Side chain replacements in a minibinder against an acyl carrier protein

The surface that this binder covers is mainly one helix of an acyl carrier protein from Streptomycetaceae. Leucine, valine and cysteine form a nonpolar strip along it, with a serine at its beginning, a glutamate alongside and an aspartate toward either end.

Target sequence: MTALYEPIKTKLAQHFNIPEDTITPDTTFDELGLDSLGKVELLCVLQDELGLRIPATDALSAGDTTFGQAVATVEAAQADGSAGEAAQHGTTAPVAGA

The binder has 71 residues and meets this surface with its first two helices.

Starting sequence: SMREAYIALARKLAADKREFLRKEMANASLEERRADAEDFIERGRRFFLKRGPAGWEEFKREMEKVMAELQ

The two are predicted to dock like this:
Amino acid sequence: MTALYEPIKTKLAQHFNIPEDTITPDTTFDELGLDSLGKVELLCVLQDELGLRIPATDALSAGDTTFGQAVATVEAAQADGSAGEAAQHGTTAPVAGA
Amino acid sequence: SMREAYIALARKLAADKREFLRKEMANASLEERRADAEDFIERGRRFFLKRGPAGWEEFKREMEKVMAELQ
Repeated sequence: MTALYEPIKTKLAQHFNIPEDTITPDTTFDELGLDSLGKVELLCVLQDELGLRIPATDALSAGDTTFGQAVATVEAAQADGSAGEAAQHGTTAPVAGA
Repeated sequence: SMREAYIALARKLAADKREFLRKEMANASLEERRADAEDFIERGRRFFLKRGPAGWEEFKREMEKVMAELQ
């Protein structure tokens, strides 16, 4: 598990009223009831509440994306701009703009 | 620009819903498909008005096309 796994899991559970124990690395967003808009909303929560750099809007677009894959994608977004500035990723347009 | 980014997001979300209605809800009734689209429009309205108002008019316009295509 990565350092971001548990914080992201907590935010997902809180904001979408999902029992935290139903969320595993292999759980899909379809199983959790999140559609394209719901996934964008999650990324906005991560940006606003955890200060994370968020990936492009289509990074989580597949309906069979698992929670583990989503965490890995968010982790990669931190490493890509890790020394990098939030401003650098602002030039690629906000995932949700927020 | 942020305005352009929200307009692009609006188009993408509407396109995703159009595809979902066509493929994943192909066997659903017209009433079910319409209700799903109307729910999505309201959720999108709240999202865009809060986060990026420039995207709301484009999202609304695109979803009106999606609604008109339902038969």

All structures and binding outcomes here are computed predictions, and none comes from an assay. Each candidate is made from the reference, meaning the best design so far, and is compared with it.

The first candidate has serine in place of Met2 and tyrosine in place of Phe40. Its predicted interface is likely better than that of the starting design. Position 2 has no lasting contact with the target in either form. On the second helix, Phe40 rests against target Leu37, and tyrosine keeps that contact while also reaching target Asp35. The hydroxyl may suit this polar edge of the strip, although the two replacements are not tested separately. Both are carried forward.

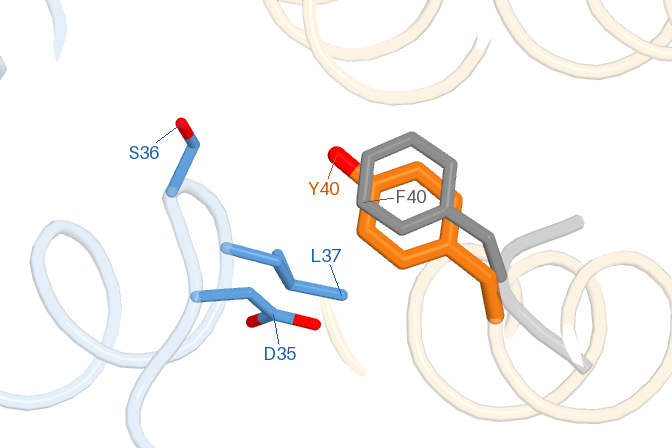
Tyrosine (orange, new) in place of Phe40 (gray, old), with target Asp35, Ser36 and Leu37 (blue). Only one of the repeated predictions is pictured each time, with dashes for its possible hydrogen bonds; the discussion ignores those that don't recur across predictions.

Next come threonine in place of Leu9 and phenylalanine in place of Leu13, both on the first helix. Relative to the reference, they make a poorer predicted binder. Phe13 adds target Val40 to its contacts with Ser36 and Leu37, but the shorter, more polar Thr9 loses Val40, and the binder shifts. The added ring apparently does not compensate, and the reference stays.

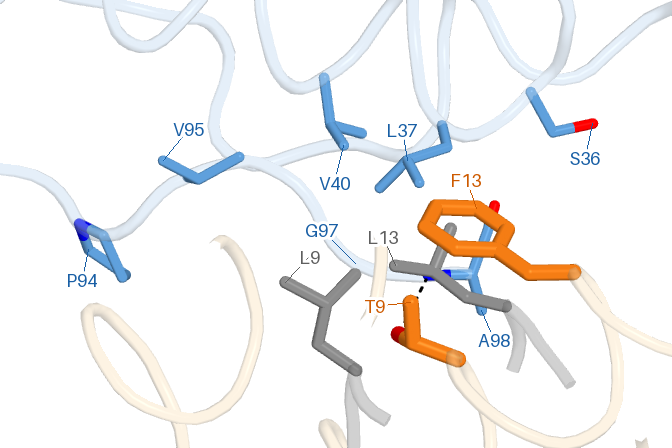
Phenylalanine in place of Leu13 and threonine in place of Leu9, with target Ser36, Leu37 and Val40.

Carrying tyrosine in place of Phe47 and valine in place of Arg51, the binder is expected to attach about as firmly as the reference. On the second helix, Tyr47 keeps target Leu37 and Val40 but gives up Glu41 and Cys44. Val51 loses both target Cys44 and the salt bridge to Asp48, and binder Leu9 leaves target Val40. Binder Lys50 now pairs with target Asp48, which may offset some of these losses. Neither replacement is kept.

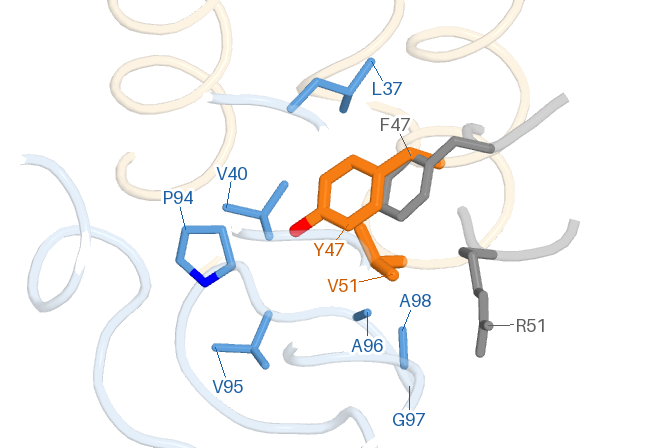
Tyrosine in place of Phe47 and valine in place of Arg51, with target Leu37 and Val40.

Tyrosine in place of Arg51 boosts predicted affinity. Arginine touches target Cys44 and forms a salt bridge with Asp48, whereas tyrosine lies against both as the binder shifts. A broad ring with a polar tip may fit this end of the strip better than a flexible charged chain does. This candidate becomes the reference.

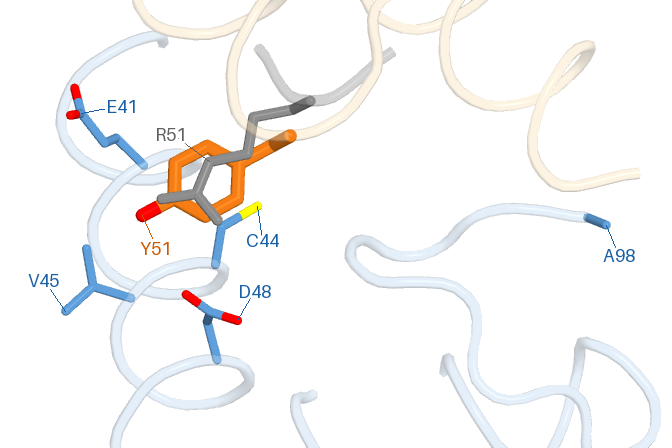
Tyrosine in place of Arg51, with target Glu41, Cys44, Val45 and Asp48.

Arginine in place of Ser2, with phenylalanine in place of Tyr40, seems to diminish predicted affinity greatly. Position 2 remains out of steady contact, while the ring at 40 keeps target Leu37 and loses Asp35. The binder moves, parting its Leu9 from target Val40 and its Asp16 from target Ser36. The tyrosine hydroxyl may help to seat the whole binder, though an effect of Arg2 cannot be excluded. The pair is discarded.

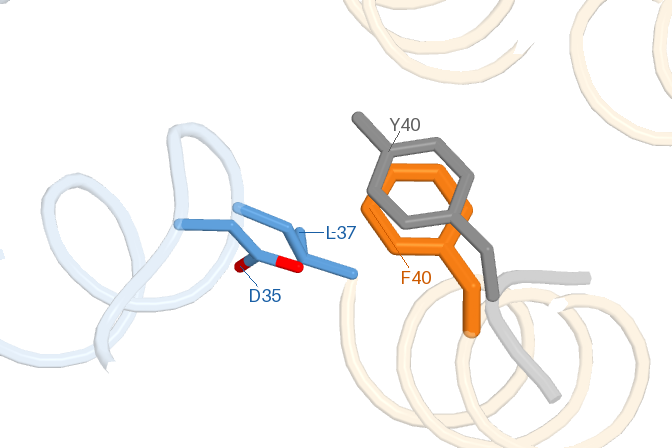
Phenylalanine in place of Tyr40, with target Asp35 and Leu37.

According to the structural model, phenylalanine in place of Leu9 and asparagine in place of Lys17 together decrease binding sharply. Phe9 retains target Val40 and adds Val95, while Asn17 loses a glancing contact with target Asp35. Elsewhere, binder Asp16 loses its hydrogen bond to target Ser36, and binder Tyr40 comes off target Leu37. Extra bulk at position 9 may disturb these more central contacts. The reference stands.

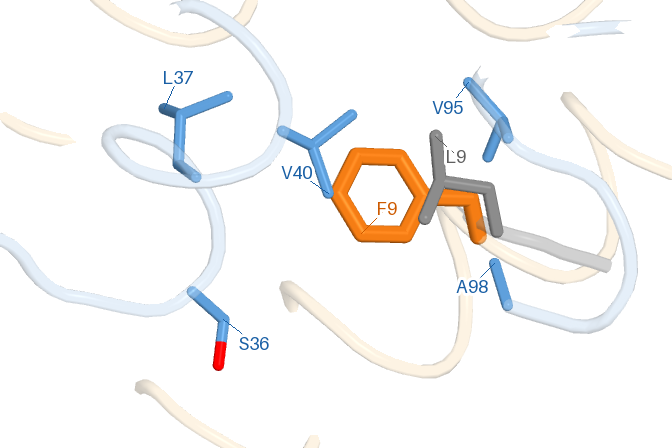
Phenylalanine in place of Leu9, with target Ser36, Leu37, Val40 and Val95.

With lysine in place of Phe20 and asparagine in place of Tyr51, the modelled interface is likely worse than that of the reference. Lys20 gains only a faint contact with target Asp35. Asn51 just grazes target Cys44 and no longer reaches Asp48, which suggests that it is too small to stand in for the ring. Neither is retained.

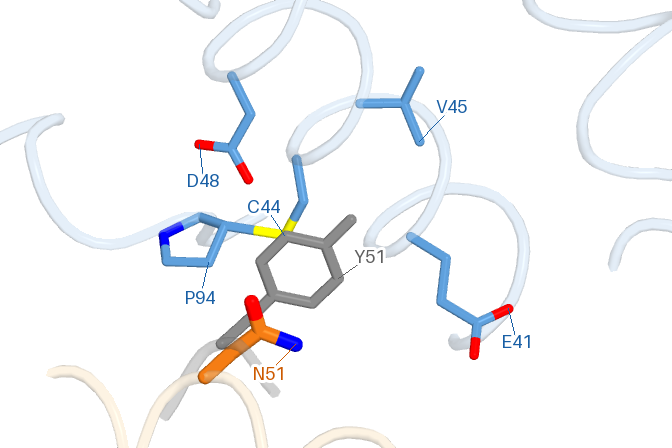
Asparagine in place of Tyr51, with target Glu41, Cys44, Val45 and Asp48.

Relative to the reference, glutamate in place of Asp16 makes a roughly equivalent binder in the prediction. The longer side chain no longer nestles against target Ser36, and the binder shifts, but the hydrogen bond survives. Either carboxylate appears able to serve the serine. Asp16 stays.

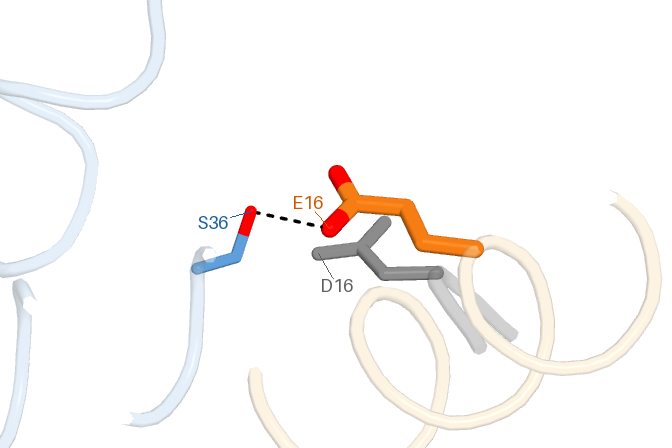
Glutamate in place of Asp16, with target Ser36.

Carrying glutamate in place of Ser2 and alanine in place of Gly44, the binder is predicted to attach with about equal firmness. Position 2 again has no lasting contact, and position 44 only brushes target Leu37, with or without the methyl group. The reference is unchanged.

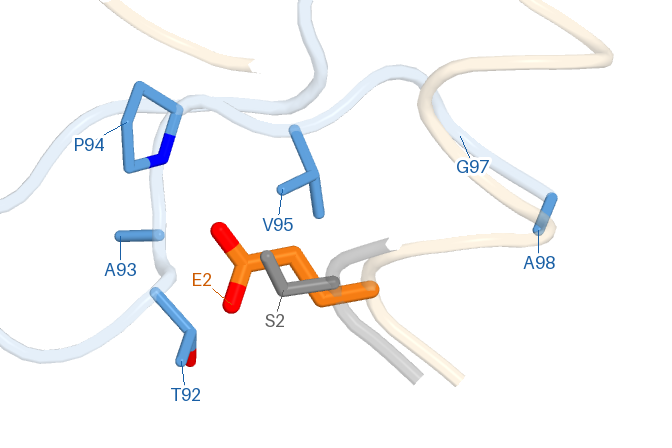
Glutamate in place of Ser2, with target Pro94, Val95 and neighboring residues.

The combination of tyrosine in place of Lys17 and lysine in place of Tyr51 compromises predicted affinity. Tyr17 loses the light touch on target Asp35, and the binder shifts. Lys51 meets target Cys44 and forms a salt bridge with Asp48, much as arginine does. This agrees with the inference that a ring serves better here than a charge pair, although position 17 may contribute. Both are dropped.

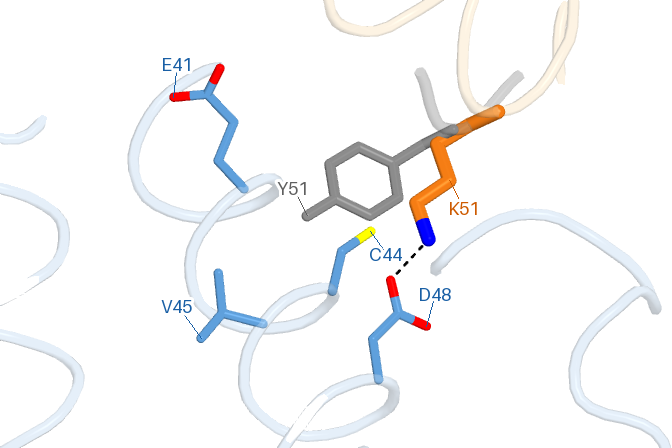
Lysine in place of Tyr51, with target Glu41, Cys44, Val45 and Asp48.

Glutamate in place of Lys17 seems to leave computed affinity intact. The binder shifts and the marginal contact with target Asp35 disappears. Since even a reversal of charge makes little difference, that contact probably contributes little. Lys17 remains in the reference.

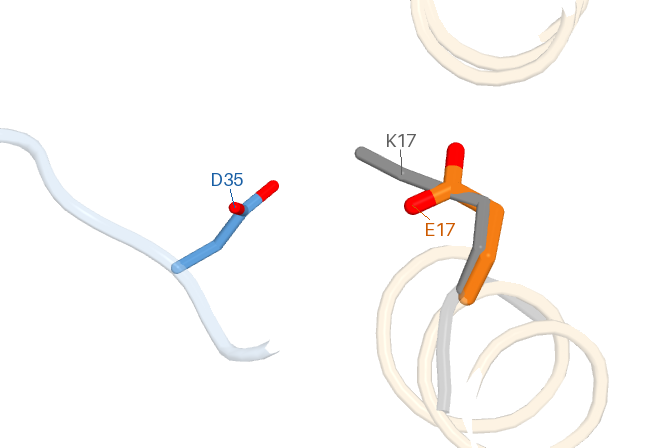
Glutamate in place of Lys17, with target Asp35.

According to the structural model, leucine in place of Tyr6 together with lysine in place of Arg33 increases binding. Tyr6, on the first helix, only skims target Pro94, and Leu6 has no steady partner on the target. Position 33, on the second helix, has none in either form. The binder settles differently, but the contacts do not explain the gain. Both replacements enter the reference.

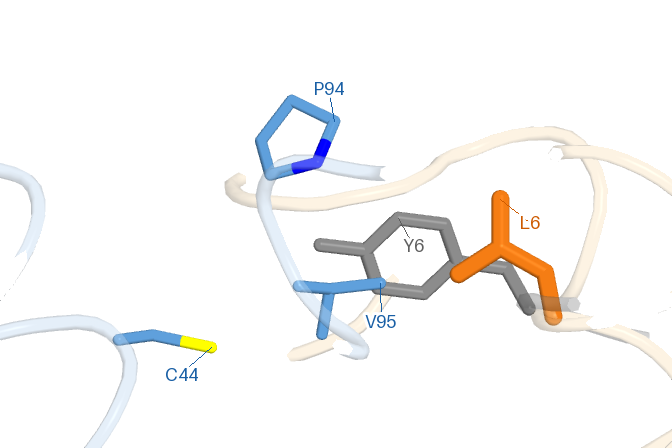
Leucine in place of Tyr6, with target Cys44, Pro94 and Val95.

With glutamate in place of Lys12 and asparagine in place of Tyr51, the predicted interface is likely far worse than that of the reference. As the binder shifts, position 12 trades a slight contact with target Ser61 for one with Asp58, bringing like charges near each other. Asn51 holds target Cys44 but loses Asp48. Repulsion and the missing ring may both contribute, and the candidate is set aside.

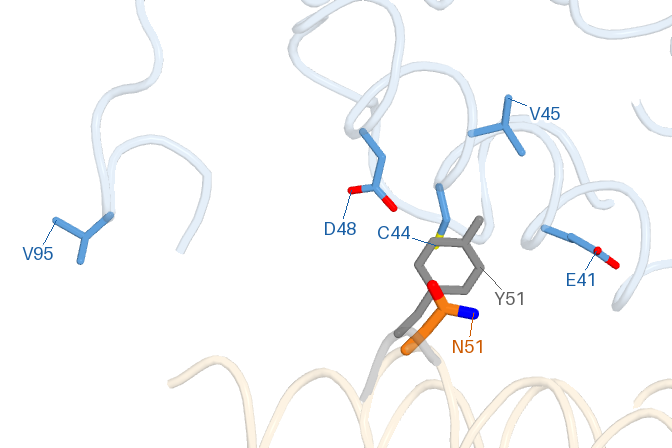
Asparagine in place of Tyr51, with target Glu41, Cys44, Val45 and Asp48.

Relative to the reference, glutamine in place of Ala5 and methionine in place of Phe47 make a poorer binder in the model. Gln5 loses a fleeting contact with target Ala98. Phe47 spans target Leu37, Val40, Glu41 and Cys44, whereas Met47, in a shifted binder, reaches only Leu37 and Glu41. A narrow chain probably covers the strip less well than a flat ring. Neither replacement goes forward.

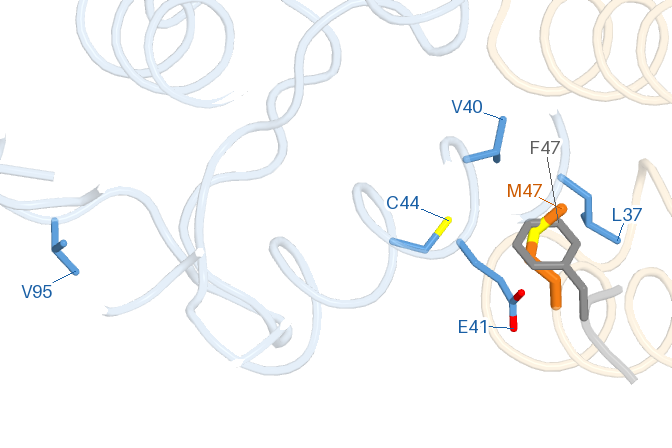
Methionine in place of Phe47, with target Leu37, Val40, Glu41 and Cys44.

Carrying methionine in place of Leu13, the binder is expected to attach much less firmly. Leucine sits against target Ser36 and Leu37, while methionine keeps Leu37 and exchanges Ser36 for Val40. Both side chains are nonpolar and similar in size, so this single replacement suggests that the branched shape of leucine matters at the start of the target helix. Leu13 is retained.

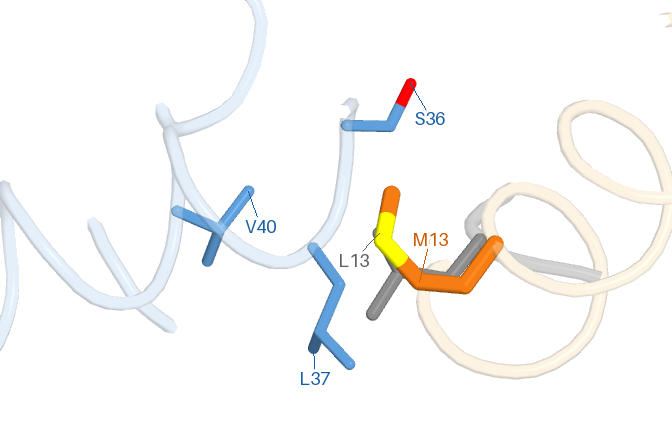
Methionine in place of Leu13, with target Ser36, Leu37 and Val40.

Proline in place of Leu13, combined with leucine in place of Asp16, severely compromises predicted affinity. Pro13 touches only target Leu37, and the binder moves. Leu16 still lies against target Ser36, but its side chain cannot form the hydrogen bond. Proline may also distort the first helix, since it lacks a backbone amide hydrogen. The reference stays.

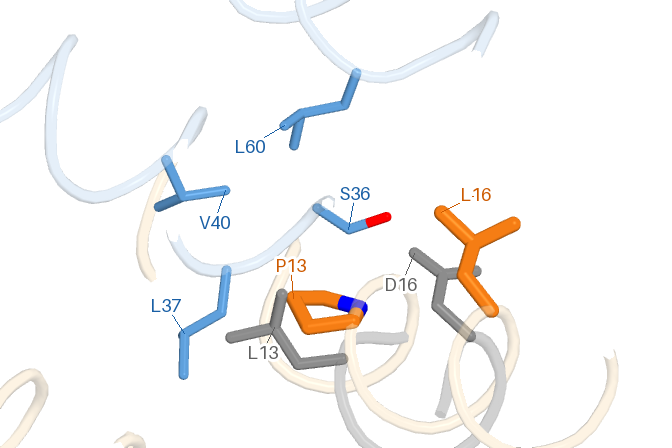
Proline in place of Leu13 and leucine in place of Asp16, with target Ser36, Leu37, Val40 and Leu60.

Isoleucine in place of Phe47, with valine in place of Tyr51, seems to diminish modelled affinity greatly. Ile47 loses target Val40 and Cys44, while Val51 scarcely reaches Cys44 and loses Asp48. The binder shifts and its Lys50 again pairs with target Asp48, but that salt bridge apparently cannot make up for the removal of both rings. The pair is not kept.

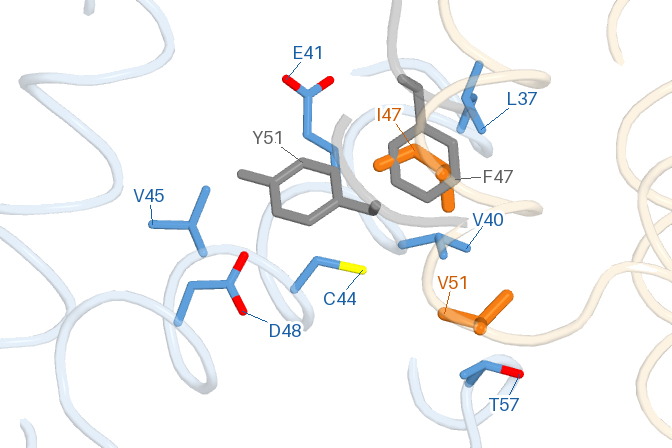
Isoleucine in place of Phe47 and valine in place of Tyr51, with target Leu37, Val40, Glu41, Cys44 and Asp48.

The best design overall is the twelfth candidate, which carries Ser2, Leu6, Lys33, Tyr40 and Tyr51. It is predicted to bind far better than the starting design, and its interface is modelled with confidence.

Final sequence: SSREALIALARKLAADKREFLRKEMANASLEEKRADAEDYIERGRRFFLKYGPAGWEEFKREMEKVMAELQ

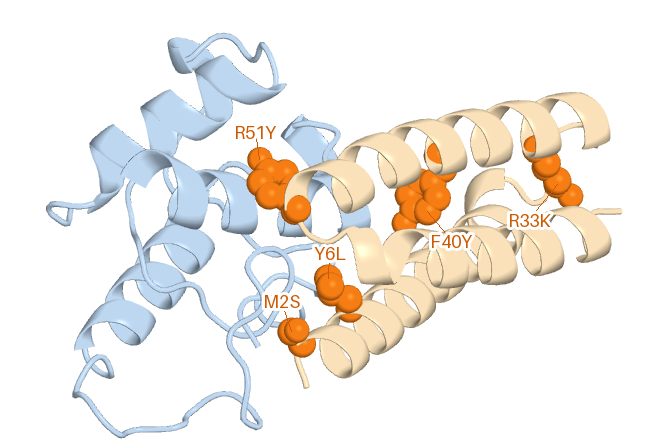
The final complex, with the target in pale blue, the binder in pale orange and the side chains that differ from the start as orange spheres.

The predictions favor a binder that covers the target's nonpolar strip with leucines and aromatic rings and meets its edges with polar groups. On the binder's first helix, this means Leu9 against target Val40, Leu13 against target Ser36 and Leu37, and aspartate or glutamate at 16 to accept a hydrogen bond from target Ser36. On the second, it means Tyr40 beside target Leu37, Arg43 paired with target Asp35, Phe47 across the middle of the strip, and Tyr51 over target Cys44 and Asp48. Arg43 is never varied, so its role rests on the modelled contacts alone, and binder Leu6 and Lys33 are favored as a pair for no evident reason.

The clearest choices to avoid in the binder are methionine at 13 and a return to arginine at 51. With less certainty, because they come in pairs of replacements, the predictions also disfavor threonine or phenylalanine at 9, phenylalanine or proline at 13, leucine at 16, loss of the hydroxyl at 40, and loss of the ring at 47 or 51.